The target is a cyanobacterial REase AHJR-like domain-containing protein.

Target sequence: MSYHKHQSLLEHRRVLTLAREYRSEGYDVTVYPDAKELPEPLSKCPVDLVARGEDSVIAVEVRTRESLTLKGLEDLRRIAETVKHIPGWVFELVVTNPRKPRNVGSTDV

Starting antibody Fv (binder residues are marked HC or LC for heavy or light chain, each numbered sequentially): VH: QVQLVQSGAEVKKPGASVKVSCKASGYLFEFLELNWVRQAPGQGLEWIGWIKMHDGETKYNEKFKGRVTMTRDTSISTAYMELSRLRSDDTAVYYCATFRRTANRVLDYWGQGTLVTVSS VL: DIQMTQSPSSLSASVGDRVTITCKASQNINNRLAWFQQKPGKAPKALIYSASNLQSGVPSRFSGSGSGTDFTLTISSLQPEDFATYYCQQGKRIPLTFGQGTKLEIK

Modelled complex:
């Protein structure tokens, strides 16, 4: 089951652009994988996408600066530590901010 | 965008040690993998090692056998590279650098460099 | 360790020329190859990642090609600001290694 109910629109859009980037680089990408699509250690640690390549599998989490609370950082540390112990997997954190358009603005990192 | 700002130039005598700092901003320091690379005058680039900011895990190029130590202080978003038992051929510009994405290991962001001169 | 060998070590060219620089890896590195430009007194600047992908903000006259062991950086129409030293870097295995550099000079 995908665990994305609290995710902002900016995070979601960045997940989709990352998926396109990884696919263009030859990775097999799963966006918002279900628990059964993850190794057992990650079954309770939802990640935003998984990119499967020739050399490694990349677990990716996307956050805005607003979602990086103390609790959010602890969750990311737990995920990173979990991925560290899975052979052939690496963890990647992407931080994005709202863009700053002429209307109600956001800032992209 | 990651910005990496390094400590200033150093002049050392043979046998001494040097400790170069690299302060990161614009990204979560804890999730960076920071690399150190040097360049002797008129020469190419040589990777020294990296340190993961998350847990302090390091990997060193075997060439620097027992002479290099990389550490970090997460409270001030700063990494350090210490090179001991300096020789004249350690004279170089020392860079910190990091990846845009860890999967491809392309050093996308570089500090401005720190010149270390070793002379008697 | 994976050795990276660049050719040529130096070359002279005129503004407007098409320039190619090659990089050969001692082992298969798939597409884990980057190209850098370095000007005197400055840190290297990434131009190309994953062999052929242009970094944001890099002019389209720069392009990269190749996979496996043989890689090429091309500048389609040389500009005055392109006179620099160029390095390739493999990212497949640690230690990360660089080519010895190619110095591009004004003819």
């Amino acid at each position: 089951m995908s665990y994305h109910k609290h995710q902002s629109l900016l995070e979601h859009r960045r997940v989709l652009t990352l998926a396109r980037e990884y696919r263009s680089e030859g990775y097999d990408v799963t966006v918002y994988p279900d628990a059964k699509e993850l190794p057992e250690p990650l079954s309770k640690c939802p990640v935003d996408l998984v990119a499967r390549g020739e050399d490694s599998v990349i677990a990716v989490e996307v956050r805005t600066r607003e979602s990086l609370t103390l609790k959010g950082l602890e969750d990311l540390r737990r995920i990173a530590e979990t991925v560290k112990h899975i052979p052939g997997w690496v963890f990647e954190l992407v931080v994005t901010n709202p863009r700053k358009p002429r209307n109600v603005g956001s800032t992209d990192v | 965008q990651v910005q990496l700002v390094q400590s200033g130039a150093e002049v050392k005598k043979p046998g001494a040690s040097v400790k170069v700092s690299c302060k990161a901003s614009g990204y979560l320091f804890e999730f960076l993998e920071l690399n150190w690379v040097r360049q002797a005058p008129g020469q190419g680039l040589e990777w020294i090692g990296w340190i993961k900011m998350h847990d302090g895990e390091t990997k060193y190029n075997e060439k620097f056998k027992g002479r290099v130590t990389m550490t970090r202080d997460t409270s001030i978003s700063t990494a350090y590279m210490e090179l001991s038992r300096l020789r004249s051929d350690d004279t170089a510009v020392y860079y910190c650098a990091t990846f845009r994405r860890t999967a491809n290991r392309v050093l996308d962001y570089w500090g401005q460099g720190t010149l270390v001169t070793v002379s008697s | 360790d994976i050795q990276m060998t660049q050719s040529p070590s130096s070359l002279s060219a005129s503004v407007g020329d098409r320039v190619t620089i090659t990089c050969k890896a001692s082992q298969n590195i798939n597409n884990r190859l980057a190209w850098f430009q370095q000007k005197p007194g400055k840190a290297p600047k990434a131009l190309i990642y994953s062999a052929s992908n242009l970094q944001s903000g890099v002019p389209s006259r720069f392009s990269g090609s190749g996979s496996g062991t043989d890689f090429t950086l091309t500048i389609s129409s040389l500009q005055p600001e392109d006179f620099a030293t160029y390095y390739c870097q493999q990212g497949k295995r640690i230690p990360l290694t660089f080519g010895q550099g190619t110095k591009l000079e004004i003819k």

All structures and binding outcomes here are computed predictions, untested by experiment.

## Round 1

Is predicted binding better after HC F31→V and HC H54→E, or not? It is far worse, so the starting design remains the template, the best so far. HC F31, in CDR-H1, rests against target L76, F91 and L93, while HC H54, in CDR-H2, lies against R77 and hydrogen-bonds to E81. The variant cannot be placed reliably. Valine may underfill the hydrophobic patch and glutamate may repel E81, but their effects cannot be separated.

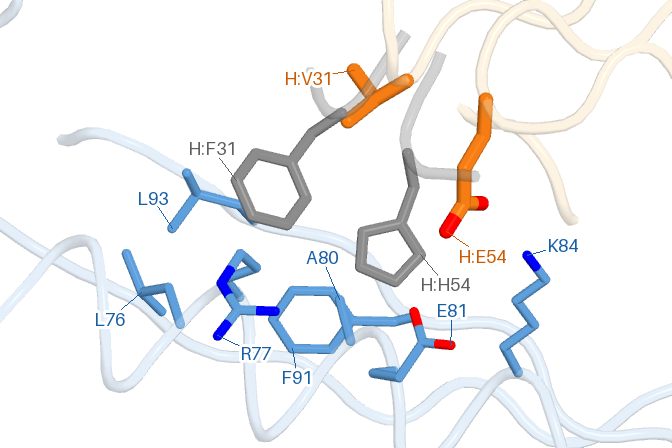
HC F31→V and HC H54→E near target L76, E81, F91 and L93, with old side chains gray, new ones orange and target residues blue. Only one of the repeated predictions is pictured each time, with dashes for its possible hydrogen bonds; the discussion ignores those that don't recur across predictions.

## Round 2

Do HC F31→V and HC E57→Y weaken modelled binding? Yes, severely, and again no dependable pose emerges. HC E57 only grazes target K84, so suspicion falls on losing the aromatic ring at HC 31, though that edit is never tested alone.

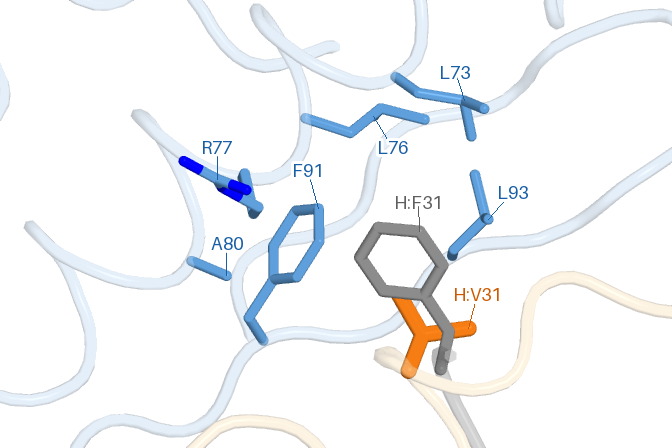
HC F31→V beside target L76, F91 and L93.

## Round 3

Is HC E30→T predicted to be a favourable change? No, it is strongly unfavourable. The CDR-H1 glutamate lies along target R77 and forms a salt bridge with it. Threonine is shorter and uncharged, which plausibly explains why the complex becomes uncertain.

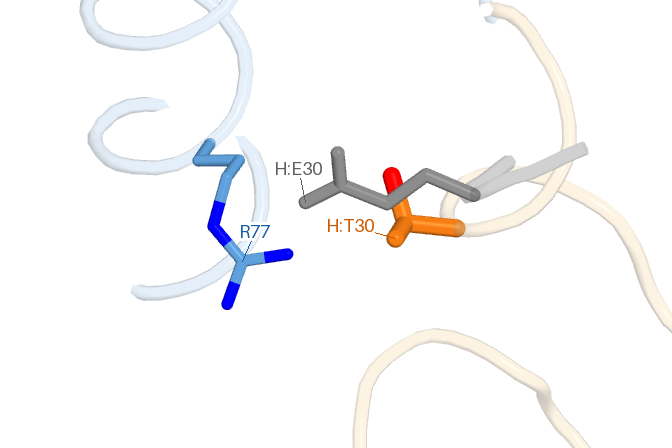
HC E30→T beside target R77.

## Round 4

Should HC A103→S with LC N31→T be considered a gain-of-binding variant? Yes, it gains predicted binding and becomes the template. In CDR-H3, alanine's contact with target I58 gives way to serine's hydrogen bonds with Y22 and E92. LC T31 bonds to the backbone of S24, where asparagine merely brushed E25. The pose shifts, bringing HC R101 onto L18 and LC Y49 to E21, while HC H54 leaves R77 and E81. Either new hydroxyl could be responsible.

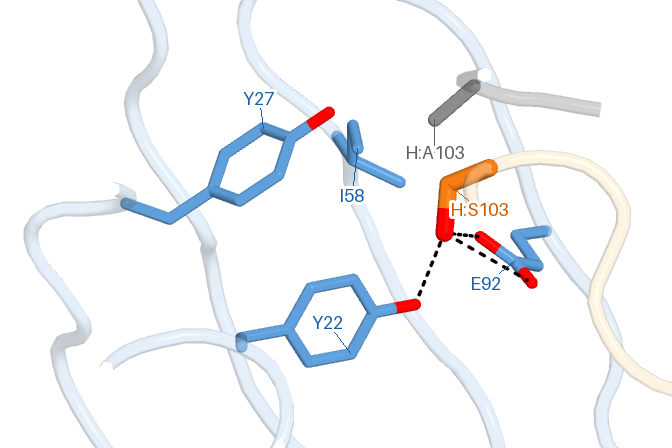
HC A103→S among target Y22, Y27, I58 and E92.

## Round 5

Do HC R101→S and HC S103→A improve predicted binding? No, they make it worse. HC R101 lies against L18 and Y22 on a target helix and pairs with its E21 and E25, whereas serine hardly reaches the surface. Alanine at HC 103 touches Y22 but gives up the hydrogen bonds. The pose moves, and both losses may matter.

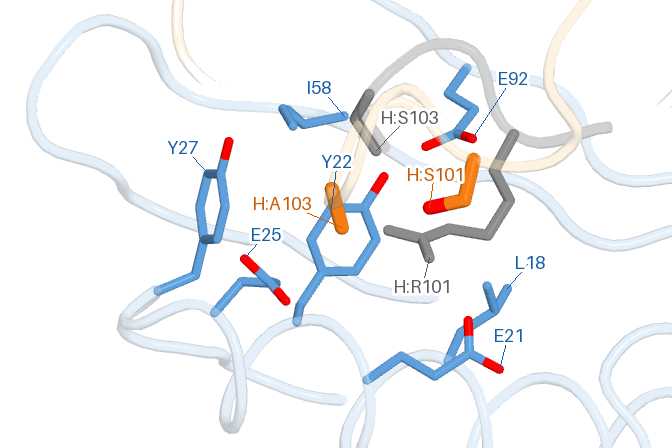
HC R101→S and HC S103→A near target E21, Y22, E25 and E92.

## Round 6

Is HC K52→R a gain-of-affinity substitution? No, computed affinity is about the same, and the template stays. Neither side chain makes lasting contact from this CDR-H2 position, so the swap probably has little to act on.

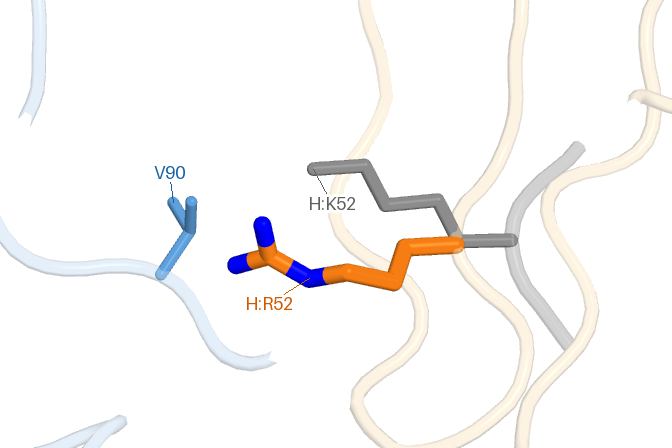
HC K52→R with target V90.

## Round 7

Is modelled binding better after HC H54→F, or not? Better, yes, and the edit is kept. Histidine by now only skims target K84, while phenylalanine settles against A80 and E81. A larger nonpolar ring probably covers this helix face better. The pose adjusts too: HC T102 gains a hydrogen bond to E92 as HC S103 loses its bonds to Y22 and E92.

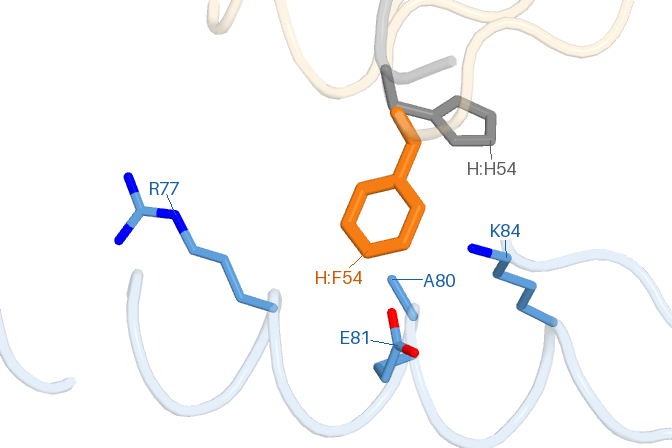
HC H54→F beside target R77, A80, E81 and K84.

## Round 8

Do HC R101→S and HC S103→R weaken predicted binding? Yes, they do. The arginine at HC 103 takes over the salt bridges to target E21 and E25, and HC S101 hydrogen-bonds to E92. But the old arginine's contact with L18 disappears, as does LC T31's bond to S24. Relocating the charge apparently does not replace the original fit.

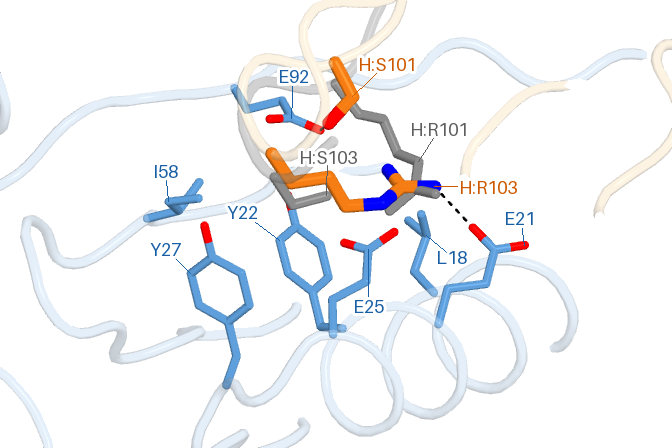
HC R101→S and HC S103→R near target L18, E21, Y22 and E25.

## Round 9

Would LC S56→K be expected to favour binding? It comes out neutral and is not kept. The CDR-L2 serine has no stable contact, and lysine only brings a positive charge near target R99, seemingly at little cost.

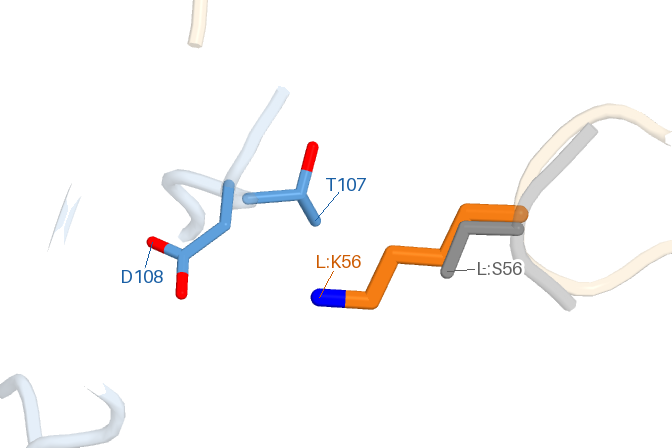
LC S56→K with target T107 and D108.

## Round 10

Should HC E30→R be considered a gain-of-binding variant? No, it loses predicted binding heavily. The salt-bridge partner of target R77 becomes a like charge, and no reliable pose remains. Since threonine also fares badly, the acid itself appears important.

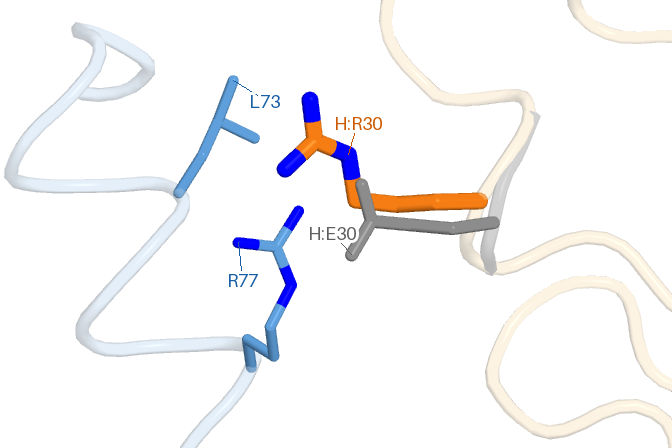
HC E30→R beside target L73 and R77.

## Round 11

Do HC D55→V and LC K92→R improve computed binding? No, they make it worse. Valine still touches target K84, and the CDR-L3 arginine preserves lysine's salt bridge to E54. Elsewhere, HC S103, LC N30 and LC R32 lose contacts with E25. Removing an acid beside K84 may also hurt, but the local contacts do not settle the cause.

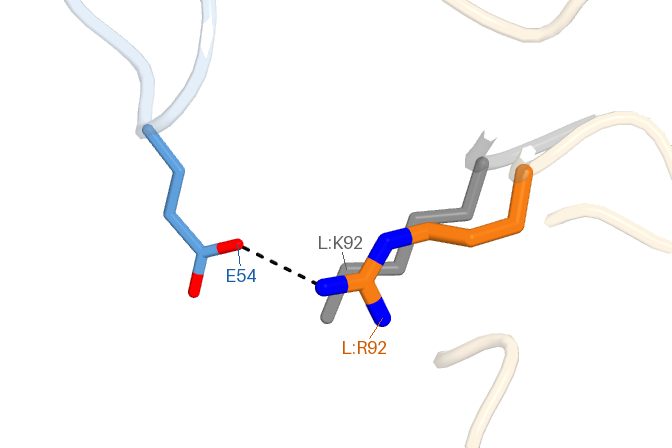
LC K92→R beside target E54.

## Round 12

Are LC R32→K and LC R93→Y gain-of-affinity substitutions? No, predicted affinity is essentially unchanged, and the template stands. LC R32 lies against target E25 and Y27 and bonds to the E25 backbone; lysine instead hydrogen-bonds to Y27. Tyrosine abandons LC R93's salt bridges to E54 and D55. The pose shifts, and neither arginine seems indispensable.

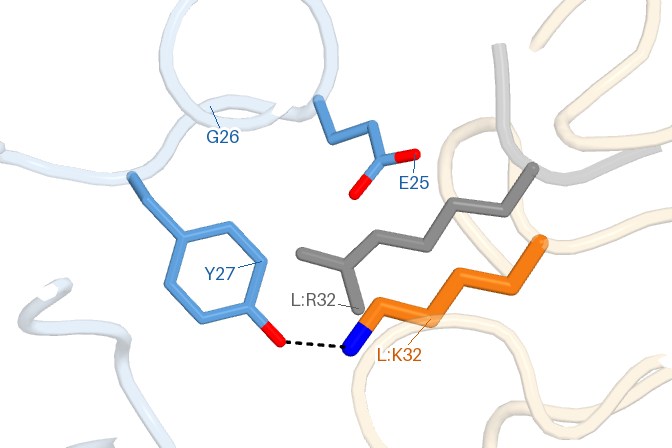
LC R32→K near target E25, G26 and Y27.

## Round 13

Is predicted binding better after LC N30→R and LC R32→A, or not? Better, yes, and both enter the template. In CDR-L1, LC 30 trades contact with target E25 for a salt bridge to E54, while LC A32 withdraws from the interface. LC K92 also pairs with D55, and HC F54 reaches R77, though LC T31 loses its bond to S24. Positive charge may be better placed by the acidic E54–D55 loop, but neither edit is isolated.

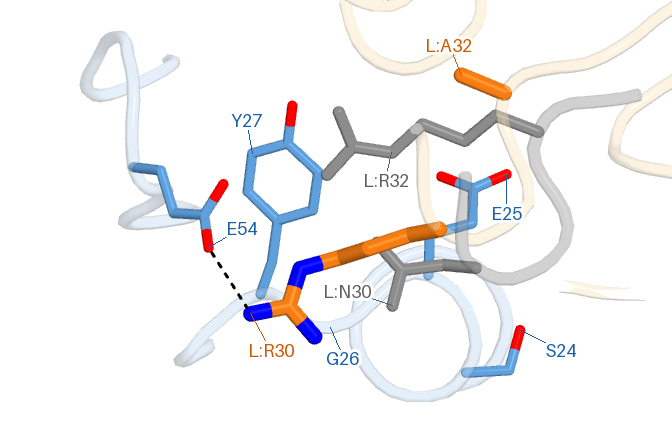
LC N30→R and LC R32→A near target E25, Y27 and E54.

## Round 14

Does HC T102→L weaken modelled binding? No, it looks unaffected, and threonine stays. Leucine keeps the contact with target I58 and the backbone bond to E92, exchanging the side-chain hydrogen bond for packing against V90 and E92. The trade appears even.

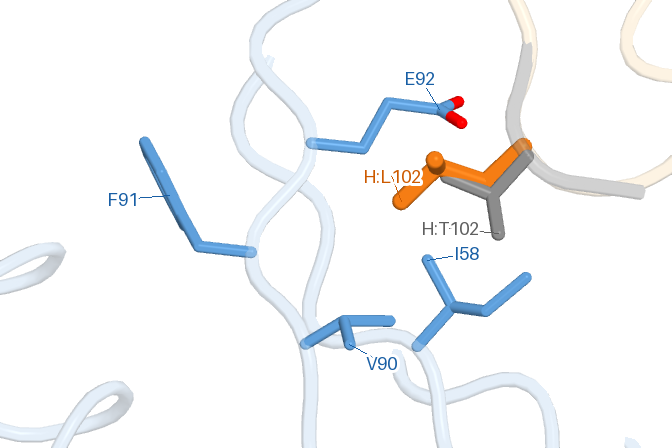
HC T102→L beside target I58, V90 and E92.

## Round 15

Is HC L28→P predicted to be favourable? Yes, and it joins the template. Leucine here touches target L68, while proline contacts both L68 and L73. Neighbouring HC Y27 also comes to rest on L93 and hydrogen-bonds to its backbone. Proline's rigid ring may hold CDR-H1 in a shape that suits this hydrophobic patch.

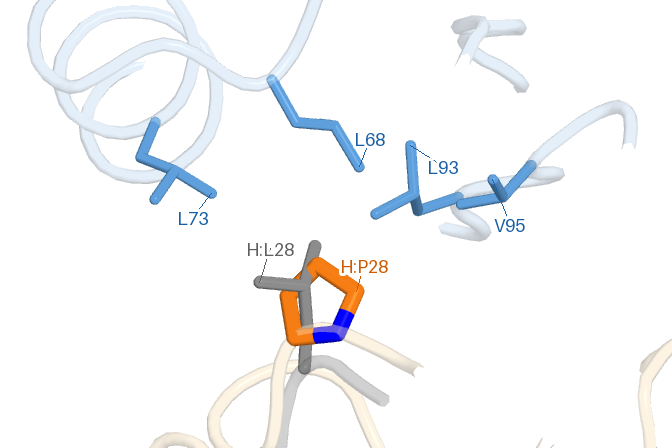
HC L28→P near target L68, L73, L93 and V95.

## Round 16

Should HC M53→I with HC R101→S count as a gain-of-binding variant? No, it loses predicted binding. Neither residue at HC 53 steadily touches the target. HC S101 hydrogen-bonds to Y22 and E92 but lacks arginine's contact with L18 and salt bridges to E21 and E25, making it the likelier cause.

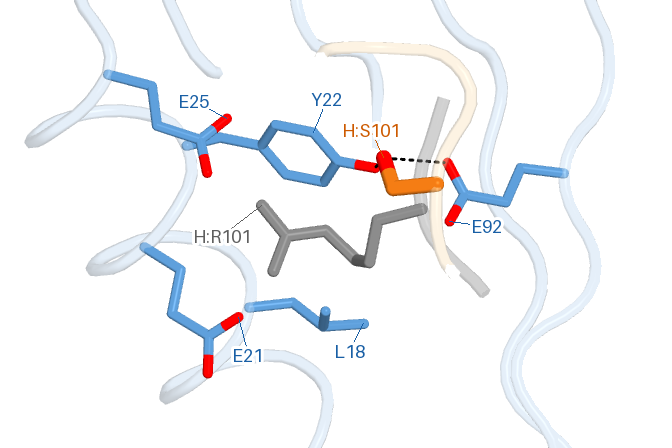
HC R101→S near target L18, E21, Y22, E25 and E92.

## Round 17

Does HC R101→D improve predicted binding? No, it makes it worse, and the template holds. Aspartate still touches target L18 and finds a salt bridge with R14, but loses those to E21 and E25 and puts a negative charge near E21. The pose shifts, also breaking HC D55's bridge to K84. This lone edit supports a preference for a long, positive side chain here.

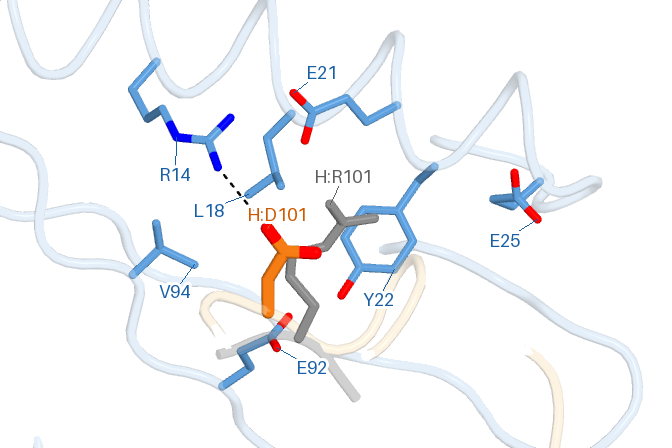
HC R101→D near target R14, L18, E21 and E25.

## What the predictions favor

The best design is the round 15 template, carrying HC L28→P, H54→F and A103→S with LC N30→R, N31→T and R32→A. It has a confidently modelled interface and is predicted to bind far better than the start.

Final sequence: VH: QVQLVQSGAEVKKPGASVKVSCKASGYPFEFLELNWVRQAPGQGLEWIGWIKMFDGETKYNEKFKGRVTMTRDTSISTAYMELSRLRSDDTAVYYCATFRRTSNRVLDYWGQGTLVTVSS VL: DIQMTQSPSSLSASVGDRVTITCKASQNIRTALAWFQQKPGKAPKALIYSASNLQSGVPSRFSGSGSGTDFTLTISSLQPEDFATYYCQQGKRIPLTFGQGTKLEIK

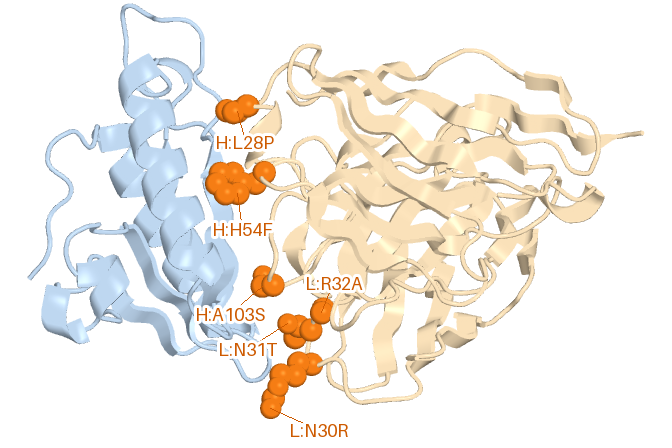
The final complex, with the target pale blue, the binder pale orange and side chains that differ from the start as orange spheres.

The predictions favor covering the target's hydrophobic patch of L68, L73, L76, F91, L93 and V95 with CDR-H1: proline at HC 28 and aromatic rings at HC 27 and HC 31. The adjoining helix suits an acid at HC 30 for R77, phenylalanine at HC 54 over A80 and E81, and probably an acid at HC 55 for K84.

The helix bearing E21 and E25 favors arginine at HC 101, which supplies both charge and packing on L18 and Y22. Serine fits at HC 103, and HC 102 accepts threonine or leucine while its backbone bonds to E92. Basic residues at LC 30, 92 and 93 complement target E54 and D55, although LC R93 appears replaceable.

The clearest things to avoid are removing the acid at HC 30 and reversing the charge at HC 101. Every variant with valine at HC 31 or serine at HC 101 also fares worse, though always alongside another edit. Adding or swapping positive residues away from steady contacts, as at LC 56 and HC 52, brings no predicted benefit.